The nanobody in this design covers a patch on a DUF6974 domain-containing protein from a Rhodobacterales bacterium. The patch runs from a helix, where oily and charged side chains alternate, across a loop to the neighbouring strands.

Target sequence: MDTLLISYTTVDFRTKTEMELALRRWDENKEKWLKKFKDAGMTSNINTQIWNKEGVFRIGRIFMYKDEKAFIACQKIFREFENENSDINRKISSSRGIVLDENILT

Starting nanobody: QVQLQESGGGLVQPGGSLRLSCAASGSVSSILEVGWYRQPPGKQREWVATITNDGTIDYADSVKGRFAISRDNAKNTVYLQMNDLKPEDTAVYYCNALTLVEDSWGQGTQVTVSS

Predicted structure:
Amino acid sequence: MDTLLISYTTVDFRTKTEMELALRRWDENKEKWLKKFKDAGMTSNINTQIWNKEGVFRIGRIFMYKDEKAFIACQKIFREFENENSDINRKISSSRGIVLDENILT
Amino acid sequence: QVQLQESGGGLVQPGGSLRLSCAASGSVSSILEVGWYRQPPGKQREWVATITNDGTIDYADSVKGRFAISRDNAKNTVYLQMNDLKPEDTAVYYCNALTLVEDSWGQGTQVTVSS
């Protein structure tokens, strides 16, 4: 029971080229960002490309936080990330869930 | 639920000042932080300033030293004092209230800096 809160984020791009630029830039810079997130108390990040909808250029992101303090601290890091990536046109949508139950089957 | 209403926008000359207000109602005790964001014409929304429930304040580099965020807890209102306004500050300004499970956004207030 190490996760309090999970964030479910989608990022929509207008074009495939914009999505591919965003993916490349993340891959090139992710060590910096993941270190900042880890130091702030994020425990997991999962990134997916969502392609089960035709004509959609979408990335799915999952963020997991140990506690409320970690969640608040990470909001500042997300704002820094958004400012550094403001040149890429995208729409971000997020939902959050407080963990009610966690079952690890391995 | 938290409801937010911005006010205080308008037309101002370069170098001028405006004070924006963000009045919160509803479940205000659940608010973890209030932020100001802006959307310039034809651009994506960008972060401006944040105040947390414990009073920690932070600013985007582009407004630091010119803008000041503050809070009046008796009125459940957060303010953005904008000084030395520049044409690039022209945008719709939104406030945002962050809770553990959801964000709430106001409808926005227009700020236009023009000679």

Residues are numbered sequentially along each chain, without antibody numbering, and every mutation is in the nanobody. All structures, and all verdicts on whether binding rises, falls or holds, are computed rather than measured.

## L32W + L100D

If L32W + L100D were the only difference from the starting design, would predicted binding stay the same?

Result: No, it would fall sharply. Originally, CDR1's L32 rests against the target's E68, F71 and I72, while CDR3's L100 touches target L5 and E68. The mutant has no reliable pose, but tryptophan may be too bulky, and aspartate may repel E68.

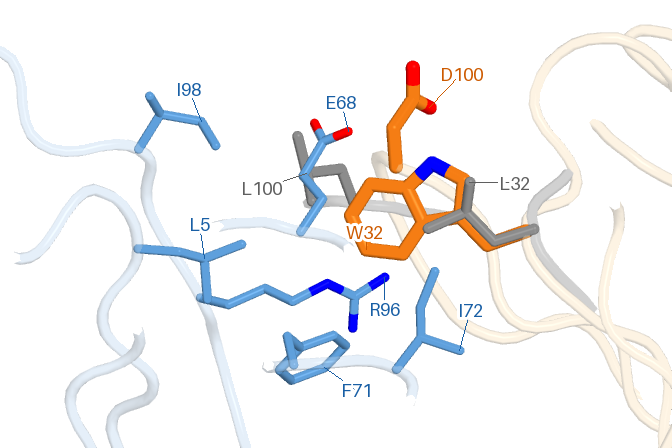
L32W + L100D near target L5, E68, F71 and I72, with old side chains gray, new ones orange and target residues blue. Each close-up shows one of several predicted models, with close polar atoms joined by dashes; only those that persist from model to model count as bonds in the text.

## L98V + L100R

Is L98V + L100R worth pursuing?

Result: No, it is predicted to bind worse. In CDR3, L98 lies against the target's F71 and Q75. Valine shortens that side chain, while arginine brings charge to L100's partly oily site. With the pose uncertain, neither can be singled out.

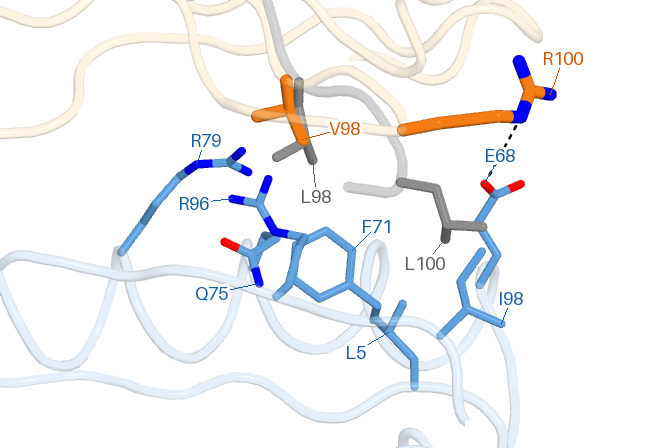
L98V + L100R with target L5, E68, F71, Q75 and R96.

## D58N + T99G

Better, worse or tie: what is the prediction for D58N + T99G?

Result: Worse. CDR2's D58 forms a salt bridge with target K76, and CDR3's T99 makes a backbone hydrogen bond to target R96. No dependable pose emerges; asparagine removes the charge, and glycine may loosen the loop.

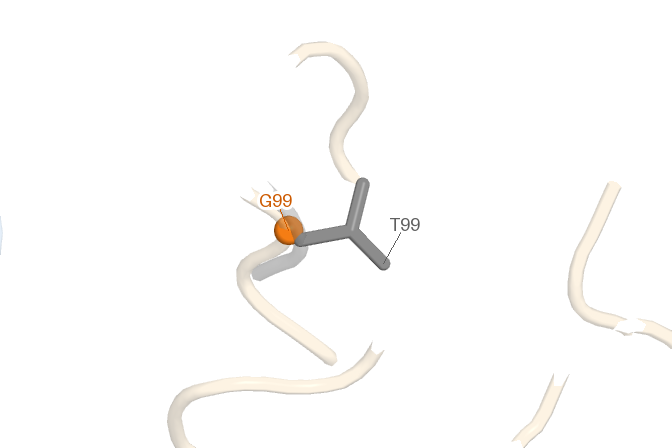
T99G, with no target residue close enough to draw.

## L100F + E102N

Would L100F + E102N outcompete the starting design?

Result: No, it is predicted to lose by a wide margin. Both original residues hydrogen-bond through their backbones to target R96. A bulky ring or the lost negative charge could upset this stretch of CDR3, but the mutant cannot be placed reliably enough to tell.

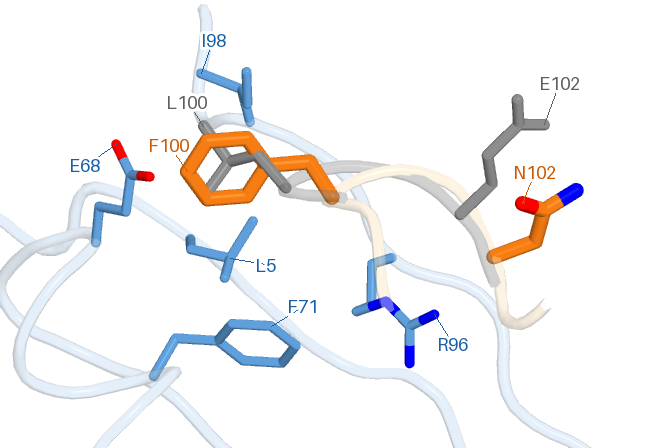
L100F + E102N with target L5, E68, F71, R96 and I98.

## D58Q + L98I

With D58Q + L98I as the only difference, would predicted binding hold steady?

Result: No, it would increase. Q58 trades the salt bridge for a hydrogen bond to the backbone of target K76, and lies against K76 and R79, plausibly thanks to its longer reach. The nanobody's I98 keeps target F71 but leaves Q75, and framework Y37 gains a hydrogen bond to R79. The pair shares the credit and becomes the best design so far.

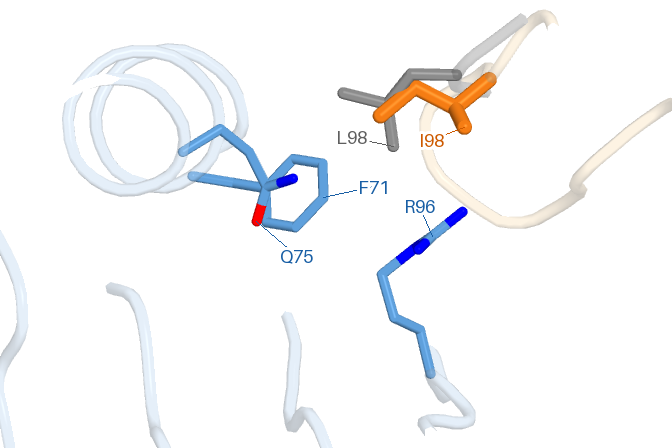
L98I with target F71, Q75 and R96.

## T52F + I98V

Does T52F + I98V merit a follow-up?

Result: Yes, it is predicted to bind better, and both mutations carry forward. In CDR2, T52 touches target K76, whereas F52 spans Q75 and K76, whose carbon stems can support a flat ring. V98 keeps its contact with target F71, and the nanobody's E33 gains a hydrogen bond to Q75.

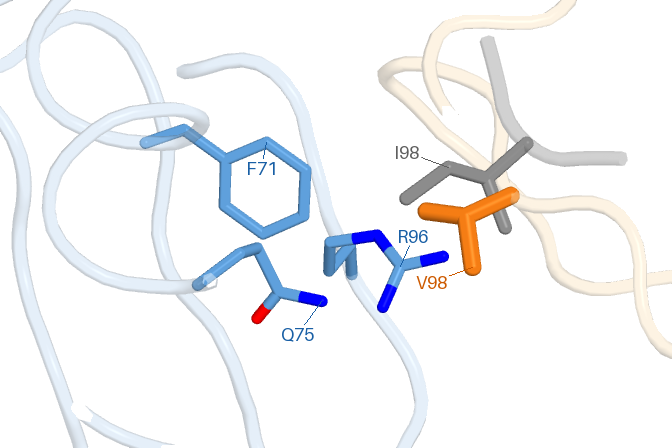
I98V with target F71, Q75 and R96.

## Q58M + Y59F

Does Q58M + Y59F come out better, worse or tied?

Result: A predicted tie, so the best design so far stays. M58 loses the hydrogen bond but still lies along target K76 and R79. Its neighbour F59 gives up a backbone hydrogen bond to target N83, while framework D61 gains a bond to N83, perhaps compensating.

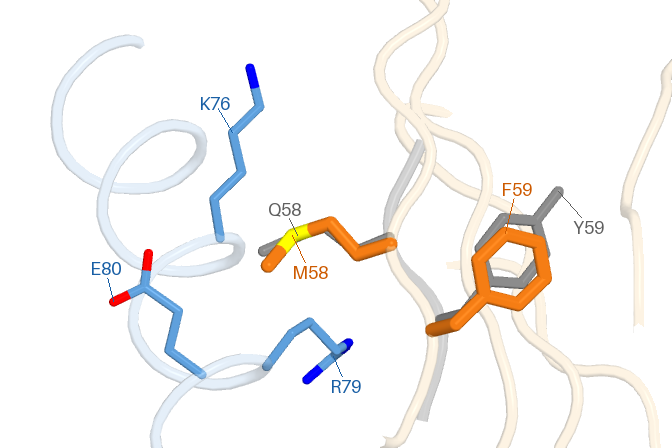
Q58M + Y59F with target K76, R79 and E80.

## V98I + D103Y

Would V98I + D103Y beat the best design so far for the target?

Result: No, it is predicted to lose. Position 98 touches target F71 either way. In CDR3, Y103 leans on target R96 and hydrogen-bonds to it, but cannot replace D103's salt bridge, making lost charge the likelier cause.

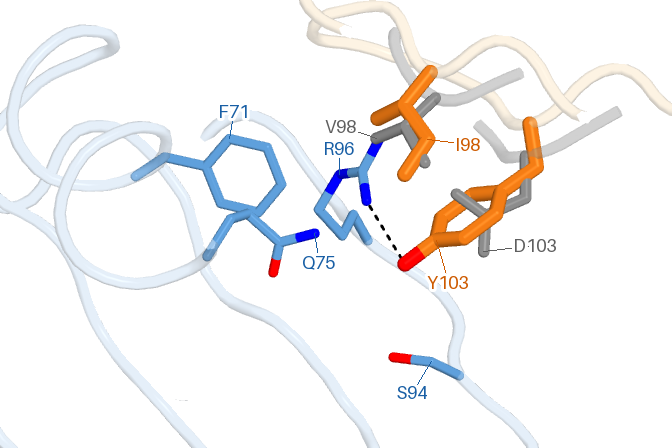
V98I + D103Y with target F71, Q75, S94 and R96.

## E33M

If E33M were the only change, would predicted binding remain the same?

Result: No, it would rise, and M33 is kept. This CDR1 position loses its hydrogen bond to target Q75 but stays against it. Elsewhere, the nanobody's T50 and D61 gain hydrogen bonds to target R79 and N83, respectively. A flexible, uncharged side chain may settle against the helix more easily than glutamate.

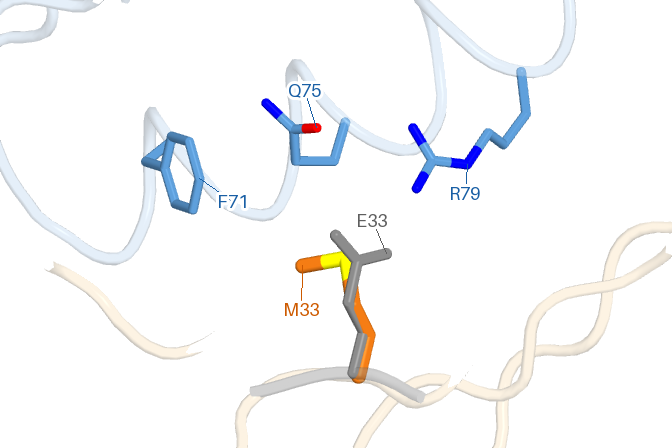
E33M with target F71, Q75 and R79.

## F52N

Is F52N worth taking further?

Result: No, it is predicted to bind much worse. The ring's packing on target Q75 and K76 disappears, and asparagine only grazes I72 and R79. Framework Y37 and Q44 lose contacts too, suggesting that the ring helps seat the whole nanobody.

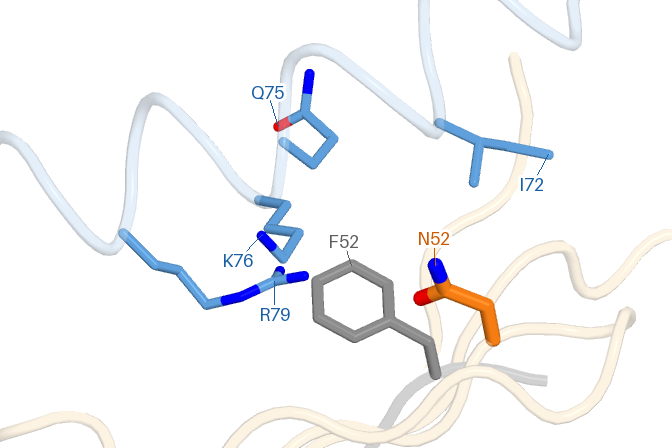
F52N with target I72, Q75, K76 and R79.

## T56R + D103S

Better, worse or tie for T56R + D103S?

Result: Far worse, by prediction. CDR2's T56 touches and hydrogen-bonds to target K76, so arginine would bring like charges together. Serine at 103 gives up the salt bridge to target R96. Either could hurt, and there is no trustworthy pose to consult.

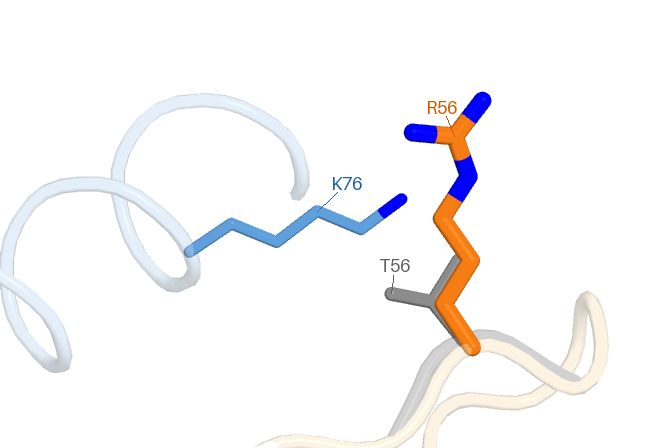
T56R beside target K76, with the mutant laid onto the earlier design's pose.

## V98I

Would V98I alone outcompete the best design so far?

Result: Probably not; they are predicted to be evenly matched, so valine stays. Both branched side chains touch target F71. This tolerance points to D103Y and T52F as the influential partners in the earlier pairs that swapped these two residues.

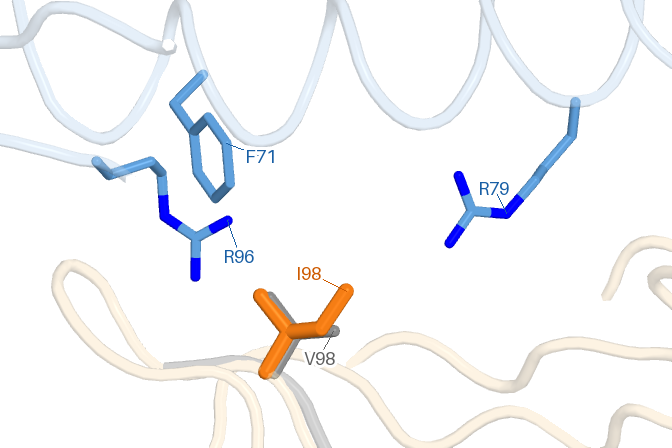
V98I with target F71, R79 and R96.

## M33H + V101E

Would M33H + V101E leave predicted binding unchanged?

Result: No, it would decrease. H33 keeps contact with target Q75 and adds a hydrogen bond, but the nanobody's Y37 and T50 lose theirs to R79. CDR3's V101 rests on the target's I98, while glutamate abandons that oily partner and merely brushes R96. Either mutation could be responsible.

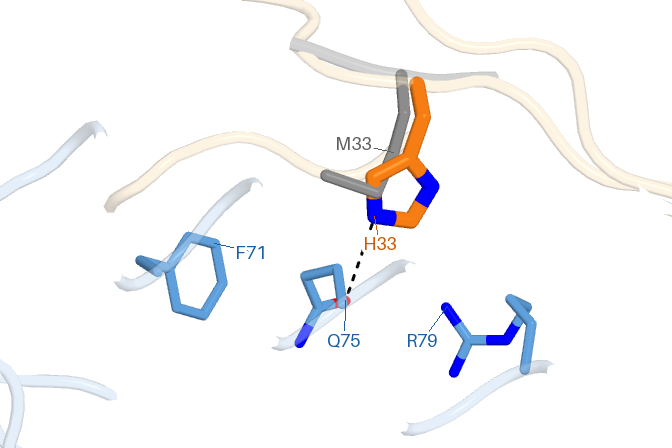
M33H with target F71, Q75 and R79.

## V101Y + D103Y

Is V101Y + D103Y worth pursuing?

Result: No, predicted binding is far worse. Y101 still touches target I98, but Y103 again forfeits the salt bridge to R96. The nanobody's L100 loses its backbone bond to R96, and Q44 leaves target N89 and R90. The large rings may push CDR3 out of position.

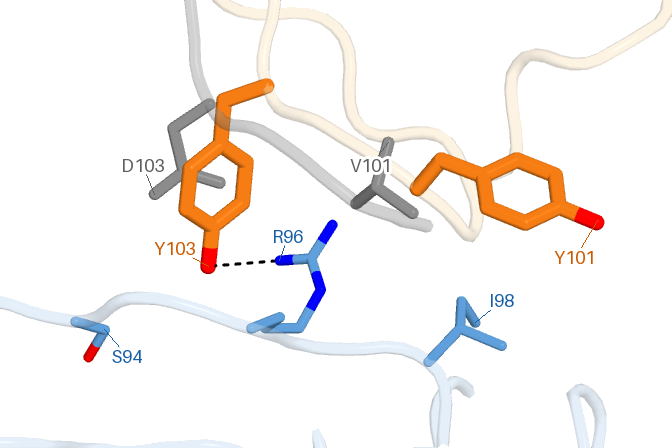
V101Y + D103Y with target S94, R96 and I98.

## F52T

Is the return to threonine, F52T, better, worse or a tie?

Result: Worse, in the prediction. Threonine keeps target K76 but no longer reaches Q75, and the nanobody's W47 and Y59 lose contacts with target E82 and N83. Together with F52N, this suggests that the site rewards a broad nonpolar surface.

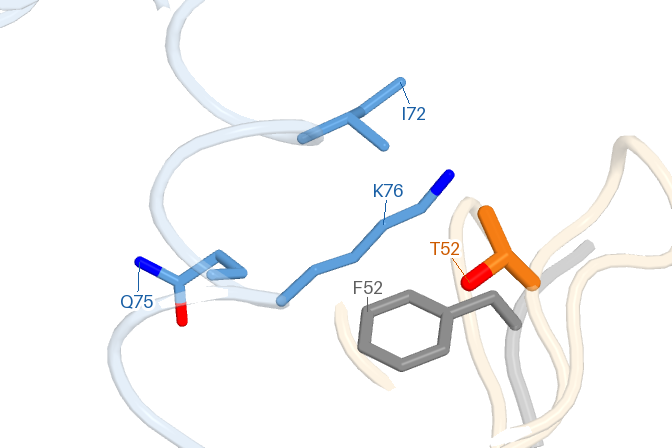
F52T with target I72, Q75 and K76.

## Q58L

Would Q58L win out over the best design so far?

Result: Probably not; the prediction has them level, and glutamine stays. Like methionine, leucine lies against target K76 and R79 without the hydrogen bond. Packing appears to matter more here than that bond.

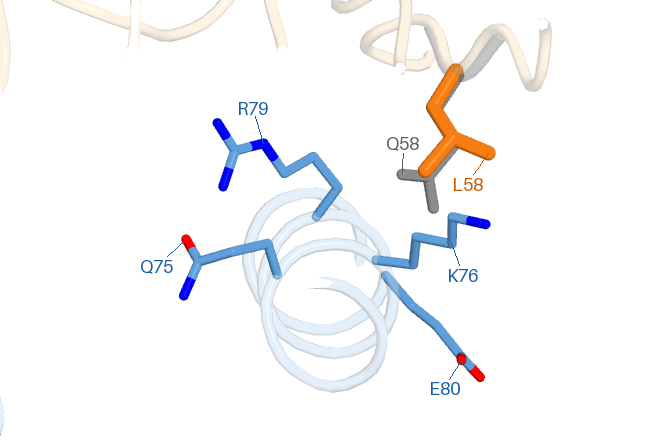
Q58L with target Q75, K76, R79 and E80.

## L32Y + L100S

If only L32Y + L100S changed, would predicted binding be preserved?

Result: No, it would drop. Both new side chains hydrogen-bond to target E68, but Y32 loses target F71, and S100 loses L5 and the backbone bond to R96. The new polar contacts apparently do not repay what the leucines provide.

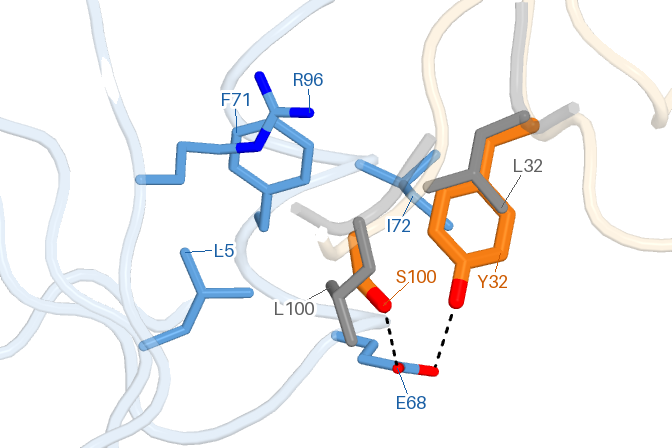
L32Y + L100S with target L5, E68, F71, I72 and R96.

## V28T

Is V28T worth adopting?

Result: Not for binding, which is predicted to be about the same. Neither valine nor the similarly sized threonine makes lasting contact with the target from this CDR1 position, so V28 stays.

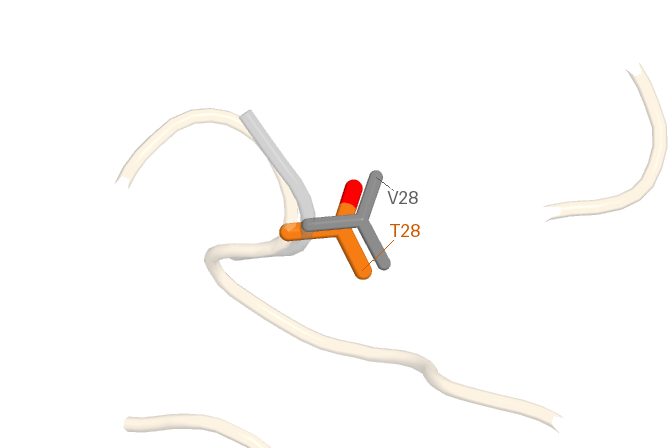
V28T, with no target residue near enough to show.

## What the target wants

The best design overall carries E33M + T52F + D58Q + L98V. It is predicted to bind far better than the start, with a confidently modelled interface.

Final nanobody: QVQLQESGGGLVQPGGSLRLSCAASGSVSSILMVGWYRQPPGKQREWVATIFNDGTIQYADSVKGRFAISRDNAKNTVYLQMNDLKPEDTAVYYCNAVTLVEDSWGQGTQVTVSS

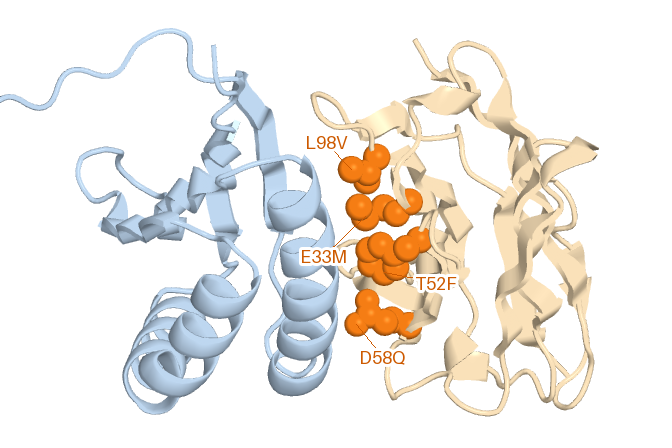
The final complex, with the target pale blue, the nanobody pale orange and side chains that differ from the start as orange spheres.

Along the target's helix, the predictions favor packing: phenylalanine at nanobody position 52 over Q75 and K76, methionine at 33 against Q75, and glutamine or a nonpolar substitute such as leucine at 58 along K76 and R79. Valine or isoleucine at 98 suits target F71. Polar support comes from the nanobody's D54 and T56 at K76, Y37 and T50 at R79, and Y59 and D61 at N83.

Toward the strands, the predictions favor keeping CDR3's backbone bonds and D103's salt bridge to target R96, with V101 against target I98. They also favor leucines at 32 and 100, covering the target's F71, I72 and L5, although these positions are only tested in pairs. The changes to avoid are small polar residues at 52, loss of the negative charge at 103, and trading oily contacts for extra hydrogen bonds.